Fitting a minibinder to a Roseospira ArsR family regulator

This site on an ArsR family transcriptional regulator from Roseospira posed a problem of mixed chemistry. Methionine, proline and aromatic side chains offered nonpolar surface, but charged groups lay among them, and covering a charge without giving it a partner is costly. All structures and binding effects described here were predicted by computation, and none was measured.

Target sequence: MIDAKDAKEVAAQEQRLLILRALMDTPAREMNDGMARTALDFRGHRLGIDRVRILLSWLRDARCVEIEDLGQYWVARLTPLGAEVVRAQTVLPGVAHPQDVR

Starting binder, 75 residues: SREEKERLAKELKELLDELDRIAPPDDDTAHGIIAYFRRKLREGREPPEELKWLIKLVKMLIEQVKKAKAAEAAQ

Predicted starting complex, target first:
């Protein structure tokens, strides 16, 4: 059952957590997609904006963020559920555990 | 305070102008971030704490661009 698709999904779960952490580090719990891309790049995840938007859309569908599409960029805002996930107050399948990611 | 907020907003605007000058024209990520921060400045709802954080981030982005240019010049 484990193959290249599973490795890509494991990486995506880490990237989703890293986005939530980046949002948690902002005073307004908010960032645009370019900031999310930059935060991932700082952690060694060099992704195109389309891949970042796929991660953000997953998080929105899981209710961990809200998204405002402004054309040139998206704005993501952390929800209470997203904050609980990053603080390890709840477990969400599809997001890496905070203790597993530095 | 209003005076602190106005000072920080002016500083952020100047840093965004610098980033705009040095960022490659086709760096859509950098220009998207610049547009986002400029929108926040126009709306004027940010407290001084957030402005200080944004200033720190833009300074870091400026240094990244300068570092990349220096690395290219060294090759």
């Amino acid at each position: 059952m484990i193959d290249a698709k599973d490795a890509k999904e494991v990486a995506a779960q880490e990237q989703r957590l890293l986005i939530l952490r980046a949002l948690m580090d902002t005073p307004a719990r908010e960032m645009n997609d370019g900031m999310a891309r930059t935060a991932l790049d700082f952690r060694g995840h060099r992704l195109g904006i389309d891949r970042v938007r796929i991660l953000l859309s997953w998080l929105r569908d899981a209710r961990c963020v809200e998204i405002e599409d402004l054309g040139q960029y998206w704005v993501a805002r952390l929800t209470p559920l997203g904050a609980e996930v990053v603080r390890a107050q709840t477990v969400l399948p599809g997001v890496a555990h905070p203790q597993d990611v530095r | 305070s209003r005076e602190e907020k106005e000072r920080l907003a002016k500083e952020l605007k100047e840093l965004l102008d610098e980033l705009d000058r040095i960022a490659p024209p086709d760096d859509d990520t950098a220009h998207g971030i610049i547009a986002y921060f400029r929108r926040k400045l126009r709306e004027g709802r940010e407290p001084p704490e957030e402005l200080k954080w944004l200033i720190k981030l833009v300074k870091m982005l400026i240094e990244q661009v300068k570092k990349a240019k220096a690395a290219e010049a060294a090759q």

The binder's second helix lay across the target's Gly34, Met35 and neighbouring strands, while its third reached target Pro27, Met35 and Phe42. Each mutant was made from, and compared with, the best design so far, the incumbent.

The first mutant was p.Ala35Ser/p.Arg39Lys. Binder Ala35 had rested on target Tyr73, and Arg39 had paired with target Glu68 while leaning on Leu70. Swapping these in gave a far weaker predicted binder, with no reliable placement. Added polarity or shorter reach could have been responsible.

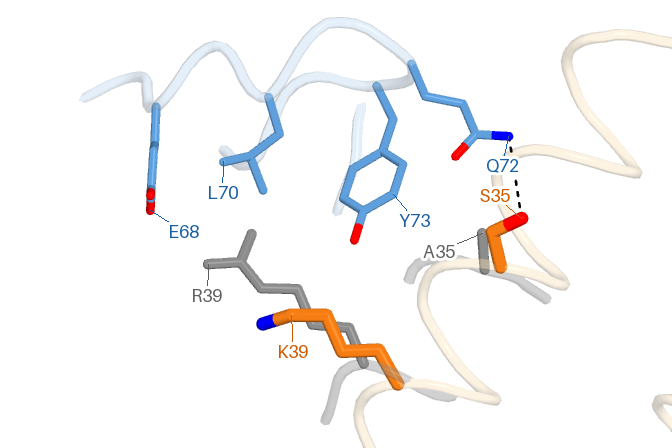
The p.Ala35Ser/p.Arg39Lys edits near target Glu68, Leu70 and Tyr73, with old side chains gray, new ones orange and target residues blue. Only one of the repeated predictions is pictured each time, with dashes for its possible hydrogen bonds; the text counts only contacts that most of the models share.

The edit p.Glu50Arg reversed a charge that lay against target Pro27. With it, the modelled hold loosened greatly, and the docking became uncertain. The proline contact did not explain so large an effect.

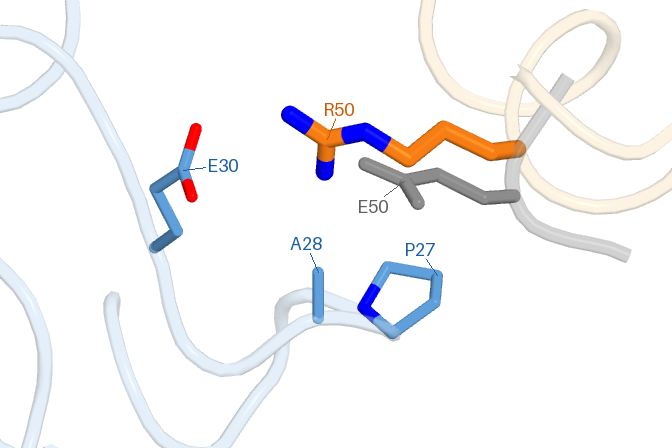
The p.Glu50Arg edit beside target Pro27, Ala28 and Glu30.

In p.Ile33Lys/p.Phe37Met, both original residues had touched target Met35, and Ile33 also covered Gly34. For this mutant, predicted affinity declined steeply and no dependable complex emerged. A charge on that nonpolar patch was a plausible cause, though the ring was lost too.

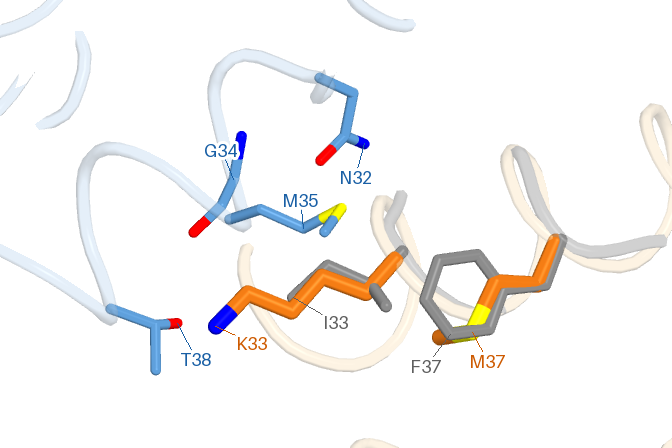
The p.Ile33Lys/p.Phe37Met mutant laid onto the earlier pose, near target Gly34 and Met35.

Next came p.Thr29Phe/p.Arg39Tyr/p.Leu61Ala. Binder Thr29 had sat on target Gly34 and hydrogen-bonded to Arg37, Arg39 had paired with Glu68, and Leu61 had grazed Thr38. One would expect this mutant to bind far more weakly, and its position was unresolved. Exchanging polar partners for rings may have hurt.

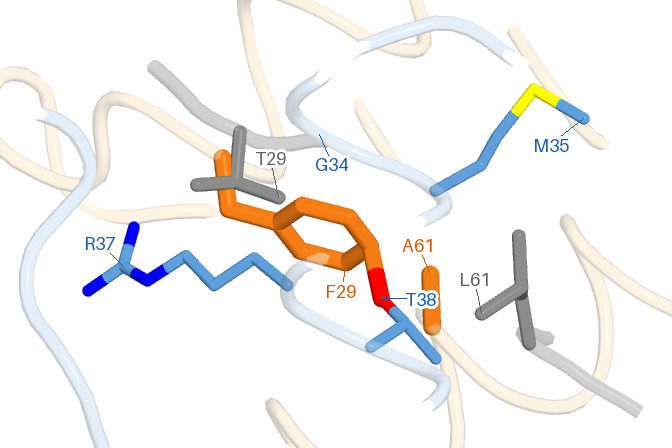
The p.Thr29Phe and p.Leu61Ala edits near target Gly34, Arg37 and Thr38.

The mutant p.Ile33Val/p.Arg39Lys/p.Leu57Val shortened binder Ile33 and Leu57, both on target Met35, and the arginine facing Glu68. The result was a weaker predicted binder. Val33 kept its contacts, but Val57 fell out of steady reach and Lys39 merely brushed target Tyr73. Binder Ala35 also left Tyr73, while Glu49 settled on Pro27. Lost reach seemed the likely problem.

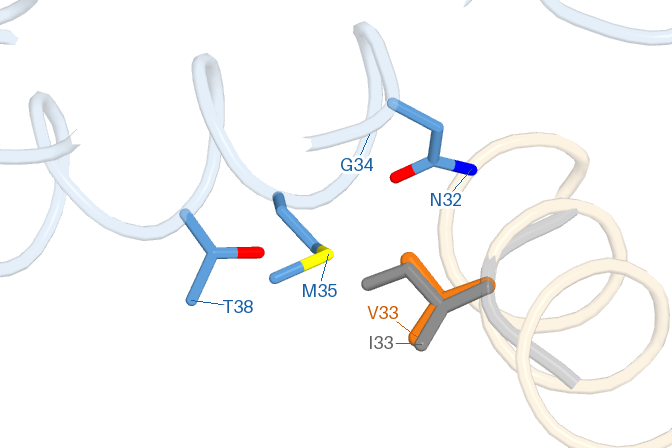
The p.Ile33Val edit beside target Gly34 and Met35.

On its own, p.Leu57Met changed that same leucine against target Met35. The computed hold tightened, and this mutant became the incumbent. Binder Met57 maintained the contact, although Tyr36 and Trp53 gave up theirs with Met35. A longer, flexible chain may simply have fitted better.

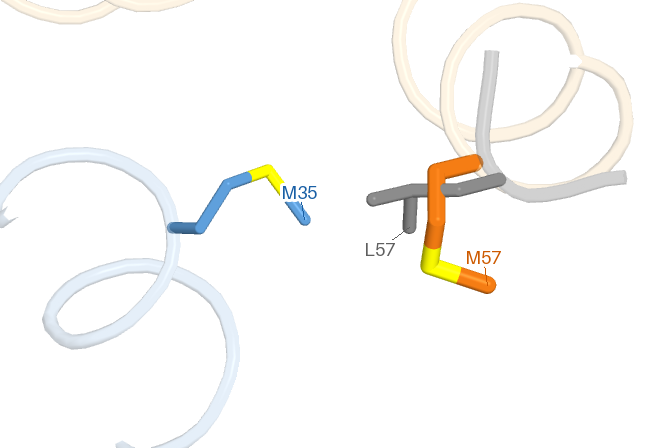
The p.Leu57Met edit beside target Met35.

The edit p.Lys40Met replaced the binder's salt-bridge partner for target Glu30. Predicted affinity fell sharply. Met40 found no lasting contact, and binder Tyr36 and Trp53 took over from Met57 on target Met35. Since methionine roughly matches lysine in length, the missing charge was the likely cause.

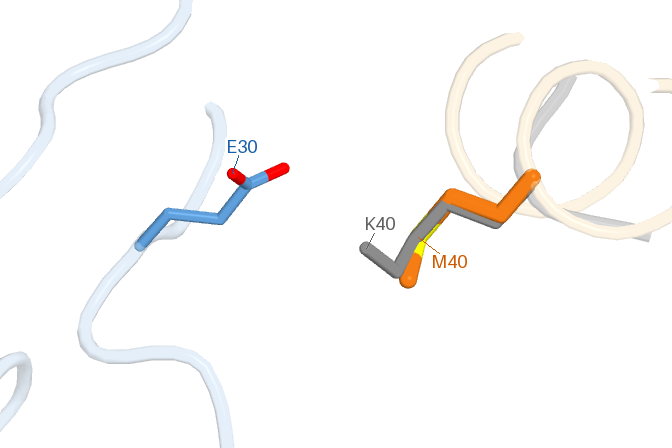
The p.Lys40Met edit beside target Glu30.

In p.Arg39Glu/p.Glu49Pro, the arginine had paired with target Glu68 and the glutamate had skimmed Pro27. One would expect much weaker binding than the incumbent's, and no trustworthy arrangement appeared. Repulsion from Glu68 or a proline disturbing the helix could each account for it.

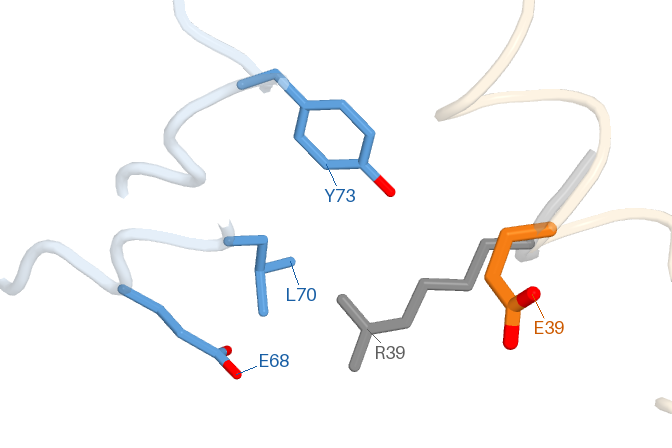
The p.Arg39Glu edit near target Glu68, Leu70 and Tyr73.

The mutant p.Ile33His/p.Met57Phe/p.Met60Val altered the binder's cover over target Gly34, Met35 and, through Met60, Phe42. It ended up a far weaker binder in the model. All the new residues kept those partners, and Phe57 added Thr38. However, binder Gly32 lost its backbone hydrogen bond to target Asn32, Ala35 left Tyr73, and Tyr36 traded Met31 for Met35, suggesting that the second helix had been nudged.

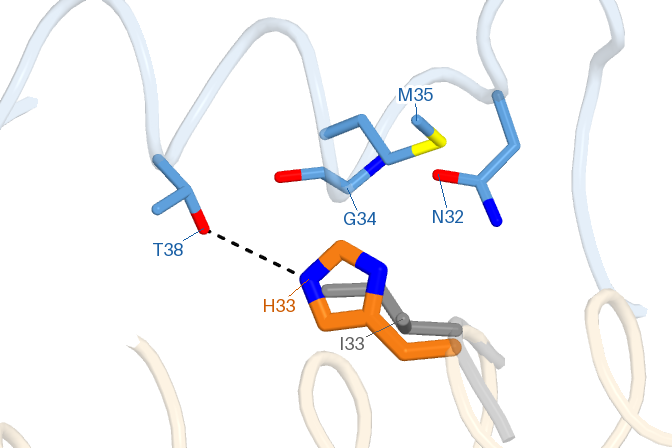
The p.Ile33His edit near target Asn32, Gly34 and Met35.

Then came p.Tyr36Leu/p.Arg39Ile/p.Met60Gln. Binder Tyr36 had hydrogen-bonded to target Glu30 while nestling among Met31, Asn32, Tyr73 and Val75; Arg39 had met Glu68, and Met60 Phe42. The predicted hold loosened drastically, leaving no credible docking. Leucine could supply neither tyrosine's breadth nor its hydroxyl, but the other edits may have shared the blame.

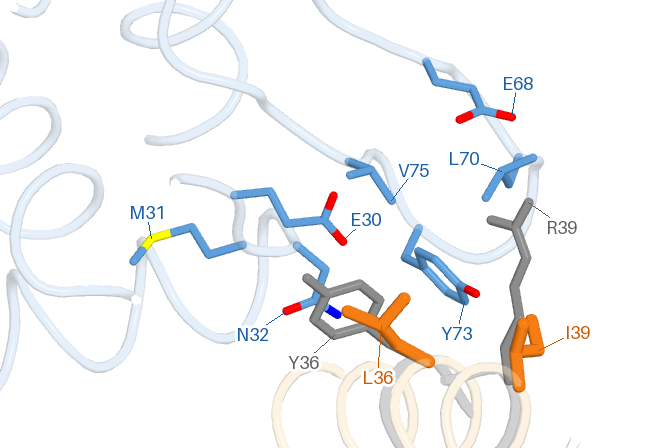
The p.Tyr36Leu/p.Arg39Ile edits laid onto the earlier pose, near target Glu30, Met31, Glu68 and Tyr73.

The edit p.Lys40Tyr put a ring in place of the lysine paired with target Glu30. Computed affinity declined severely, and the binder had no well-defined position. As with methionine, a neutral residue apparently could not substitute for the charge.

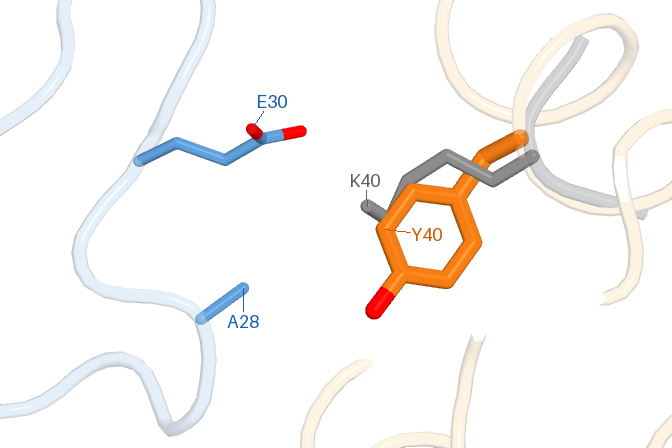
The p.Lys40Tyr edit beside target Ala28 and Glu30.

In p.Trp53Phe/p.Gln64Met, the tryptophan had lain on target Thr26 and Pro27, and the glutamine on Phe42. One would expect this mutant to bind more tightly, and it became the incumbent. Phe53 kept the loop contacts and reached target Met35, while Met64 touched Thr38. Binder Tyr36 regained Met35 as Met57 slipped back, and Glu50 left Pro27. Better nonpolar fit was plausible, but neither edit was tested alone.

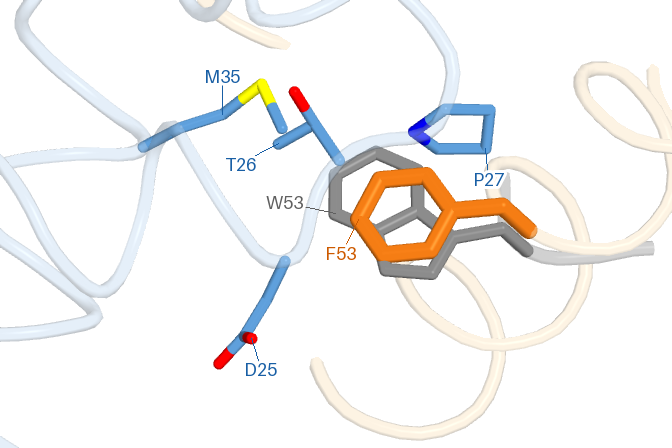
The p.Trp53Phe edit near target Thr26, Pro27 and Met35.

The edit p.Tyr36Glu replaced the ring bonded to target Glu30 and surrounded by Met31, Asn32, Met35, Tyr73 and Val75. Swapping it in left a far weaker predicted binder that could not be placed with assurance. Glutamate presumably underfilled this largely nonpolar hollow and repelled Glu30.

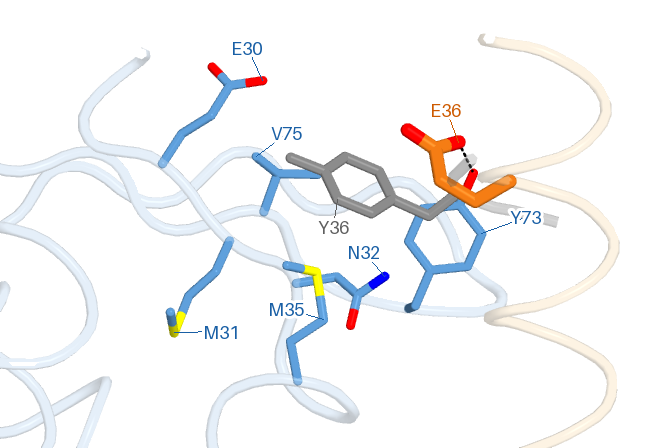
The p.Tyr36Glu edit among target Glu30, Met31, Met35, Tyr73 and Val75.

In p.Thr29Glu/p.Glu49Asp, the threonine had touched target Gly34 and hydrogen-bonded to Arg37, while the glutamate grazed Pro27. With these edits, the modelled hold loosened. Yet Glu29 formed a salt bridge with Arg37 and a hydrogen bond to Thr38, and Asp49 still grazed Pro27. The contacts did not explain the loss, though stripping water from a carboxylate can cost more than pairing repays.

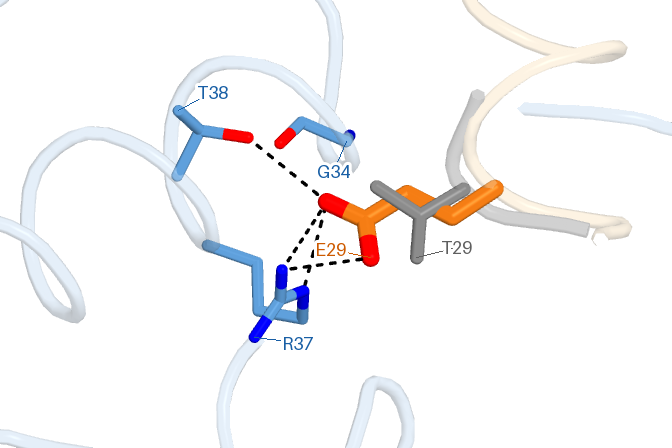
The p.Thr29Glu edit near target Gly34, Arg37 and Thr38.

The mutant p.Glu43Leu/p.Met57Tyr/p.Ala74Gln changed a methionine now only brushing target Met35, along with two residues lacking steady target contact. Predicted affinity improved, making it the incumbent. Tyr57 rested against Met35, while Leu43 and Gln74 stayed clear. Binder Arg39 lost its salt bridge to Glu68, and Met64 left Thr38. The ring probably helped by restoring cover over Met35, although its contribution was not isolated.

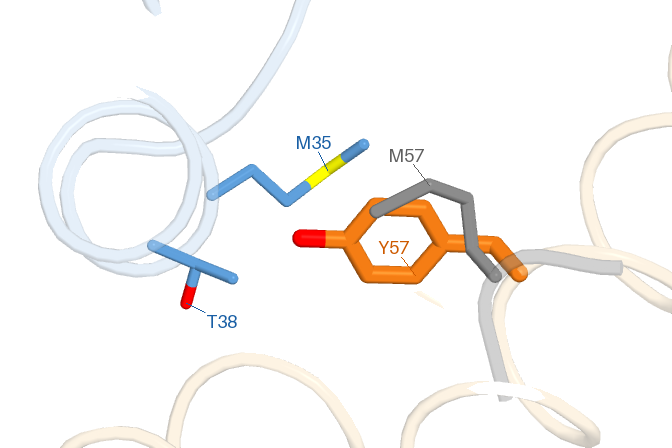
The p.Met57Tyr edit near target Met35 and Thr38.

In p.Ile33Phe/p.Tyr36Arg/p.Tyr57Ala, all the original residues had touched target Met35, with Tyr36 also bonded to Glu30. One would expect far weaker binding from this mutant. The binder moved to another pose, with Phe33 on target Thr38, Asp41 and Phe42, and Ala57 on Thr38. Arg36 paired with Asp41 but lay near the like charge of target Arg46. Dismantling the cluster around Met35 probably released the original pose.

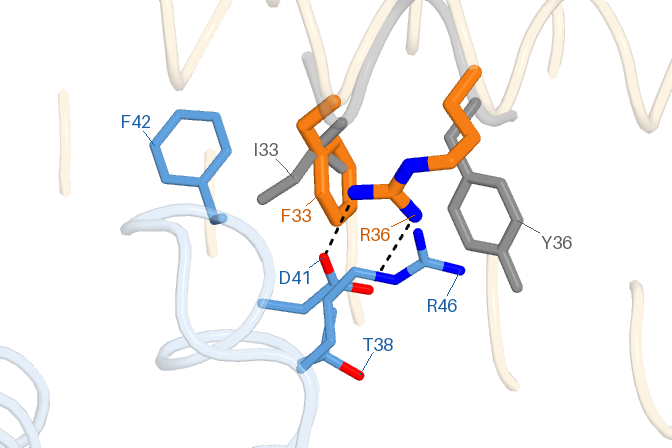
The p.Tyr36Arg and p.Ile33Phe edits near target Thr38, Asp41, Phe42 and Arg46, with the old binder laid onto the new pose.

The best design overall carried p.Glu43Leu/p.Trp53Phe/p.Leu57Tyr/p.Gln64Met/p.Ala74Gln relative to the start. It was predicted to bind far better, with a confidently modelled interface.

Final sequence: SREEKERLAKELKELLDELDRIAPPDDDTAHGIIAYFRRKLRLGREPPEELKFLIKYVKMLIEMVKKAKAAEAQQ

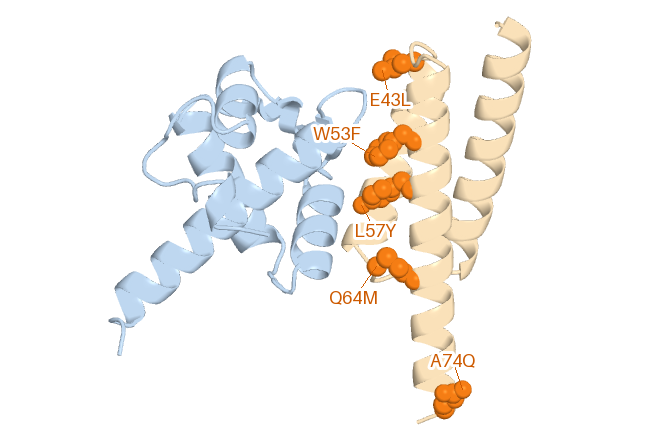
The final complex, with the target pale blue, the binder pale orange and side chains that differ from the start as orange spheres.

The predictions favored a binder that surrounded target Met35 with nonpolar and aromatic side chains, here Ile33, Phe37, Phe53 and Tyr57, with Phe53 also covering the target's Thr26 and Pro27. They favored tyrosine at binder position 36, filling the hollow by target Met31, Tyr73 and Val75, and a positive Lys40 joining it in satisfying target Glu30. Around this core, small residues sat close: binder Thr29 bonded to Arg37, the Gly32 backbone to Asn32, and Ala35 lay on Tyr73. Binder Met60 and Met64 covered target Phe42. Arginine remained preferable at 39, against target Leu70, although it was never changed alone and its salt bridge appeared dispensable.

The clearest things to avoid were a neutral residue at 40, an acid at 36 and arginine at 50. Combined edits also argued, less cleanly, against polar residues at 33 and short ones at 57. Every predicted gain came from refitting the third helix's nonpolar face while preserving the second helix's contact residues.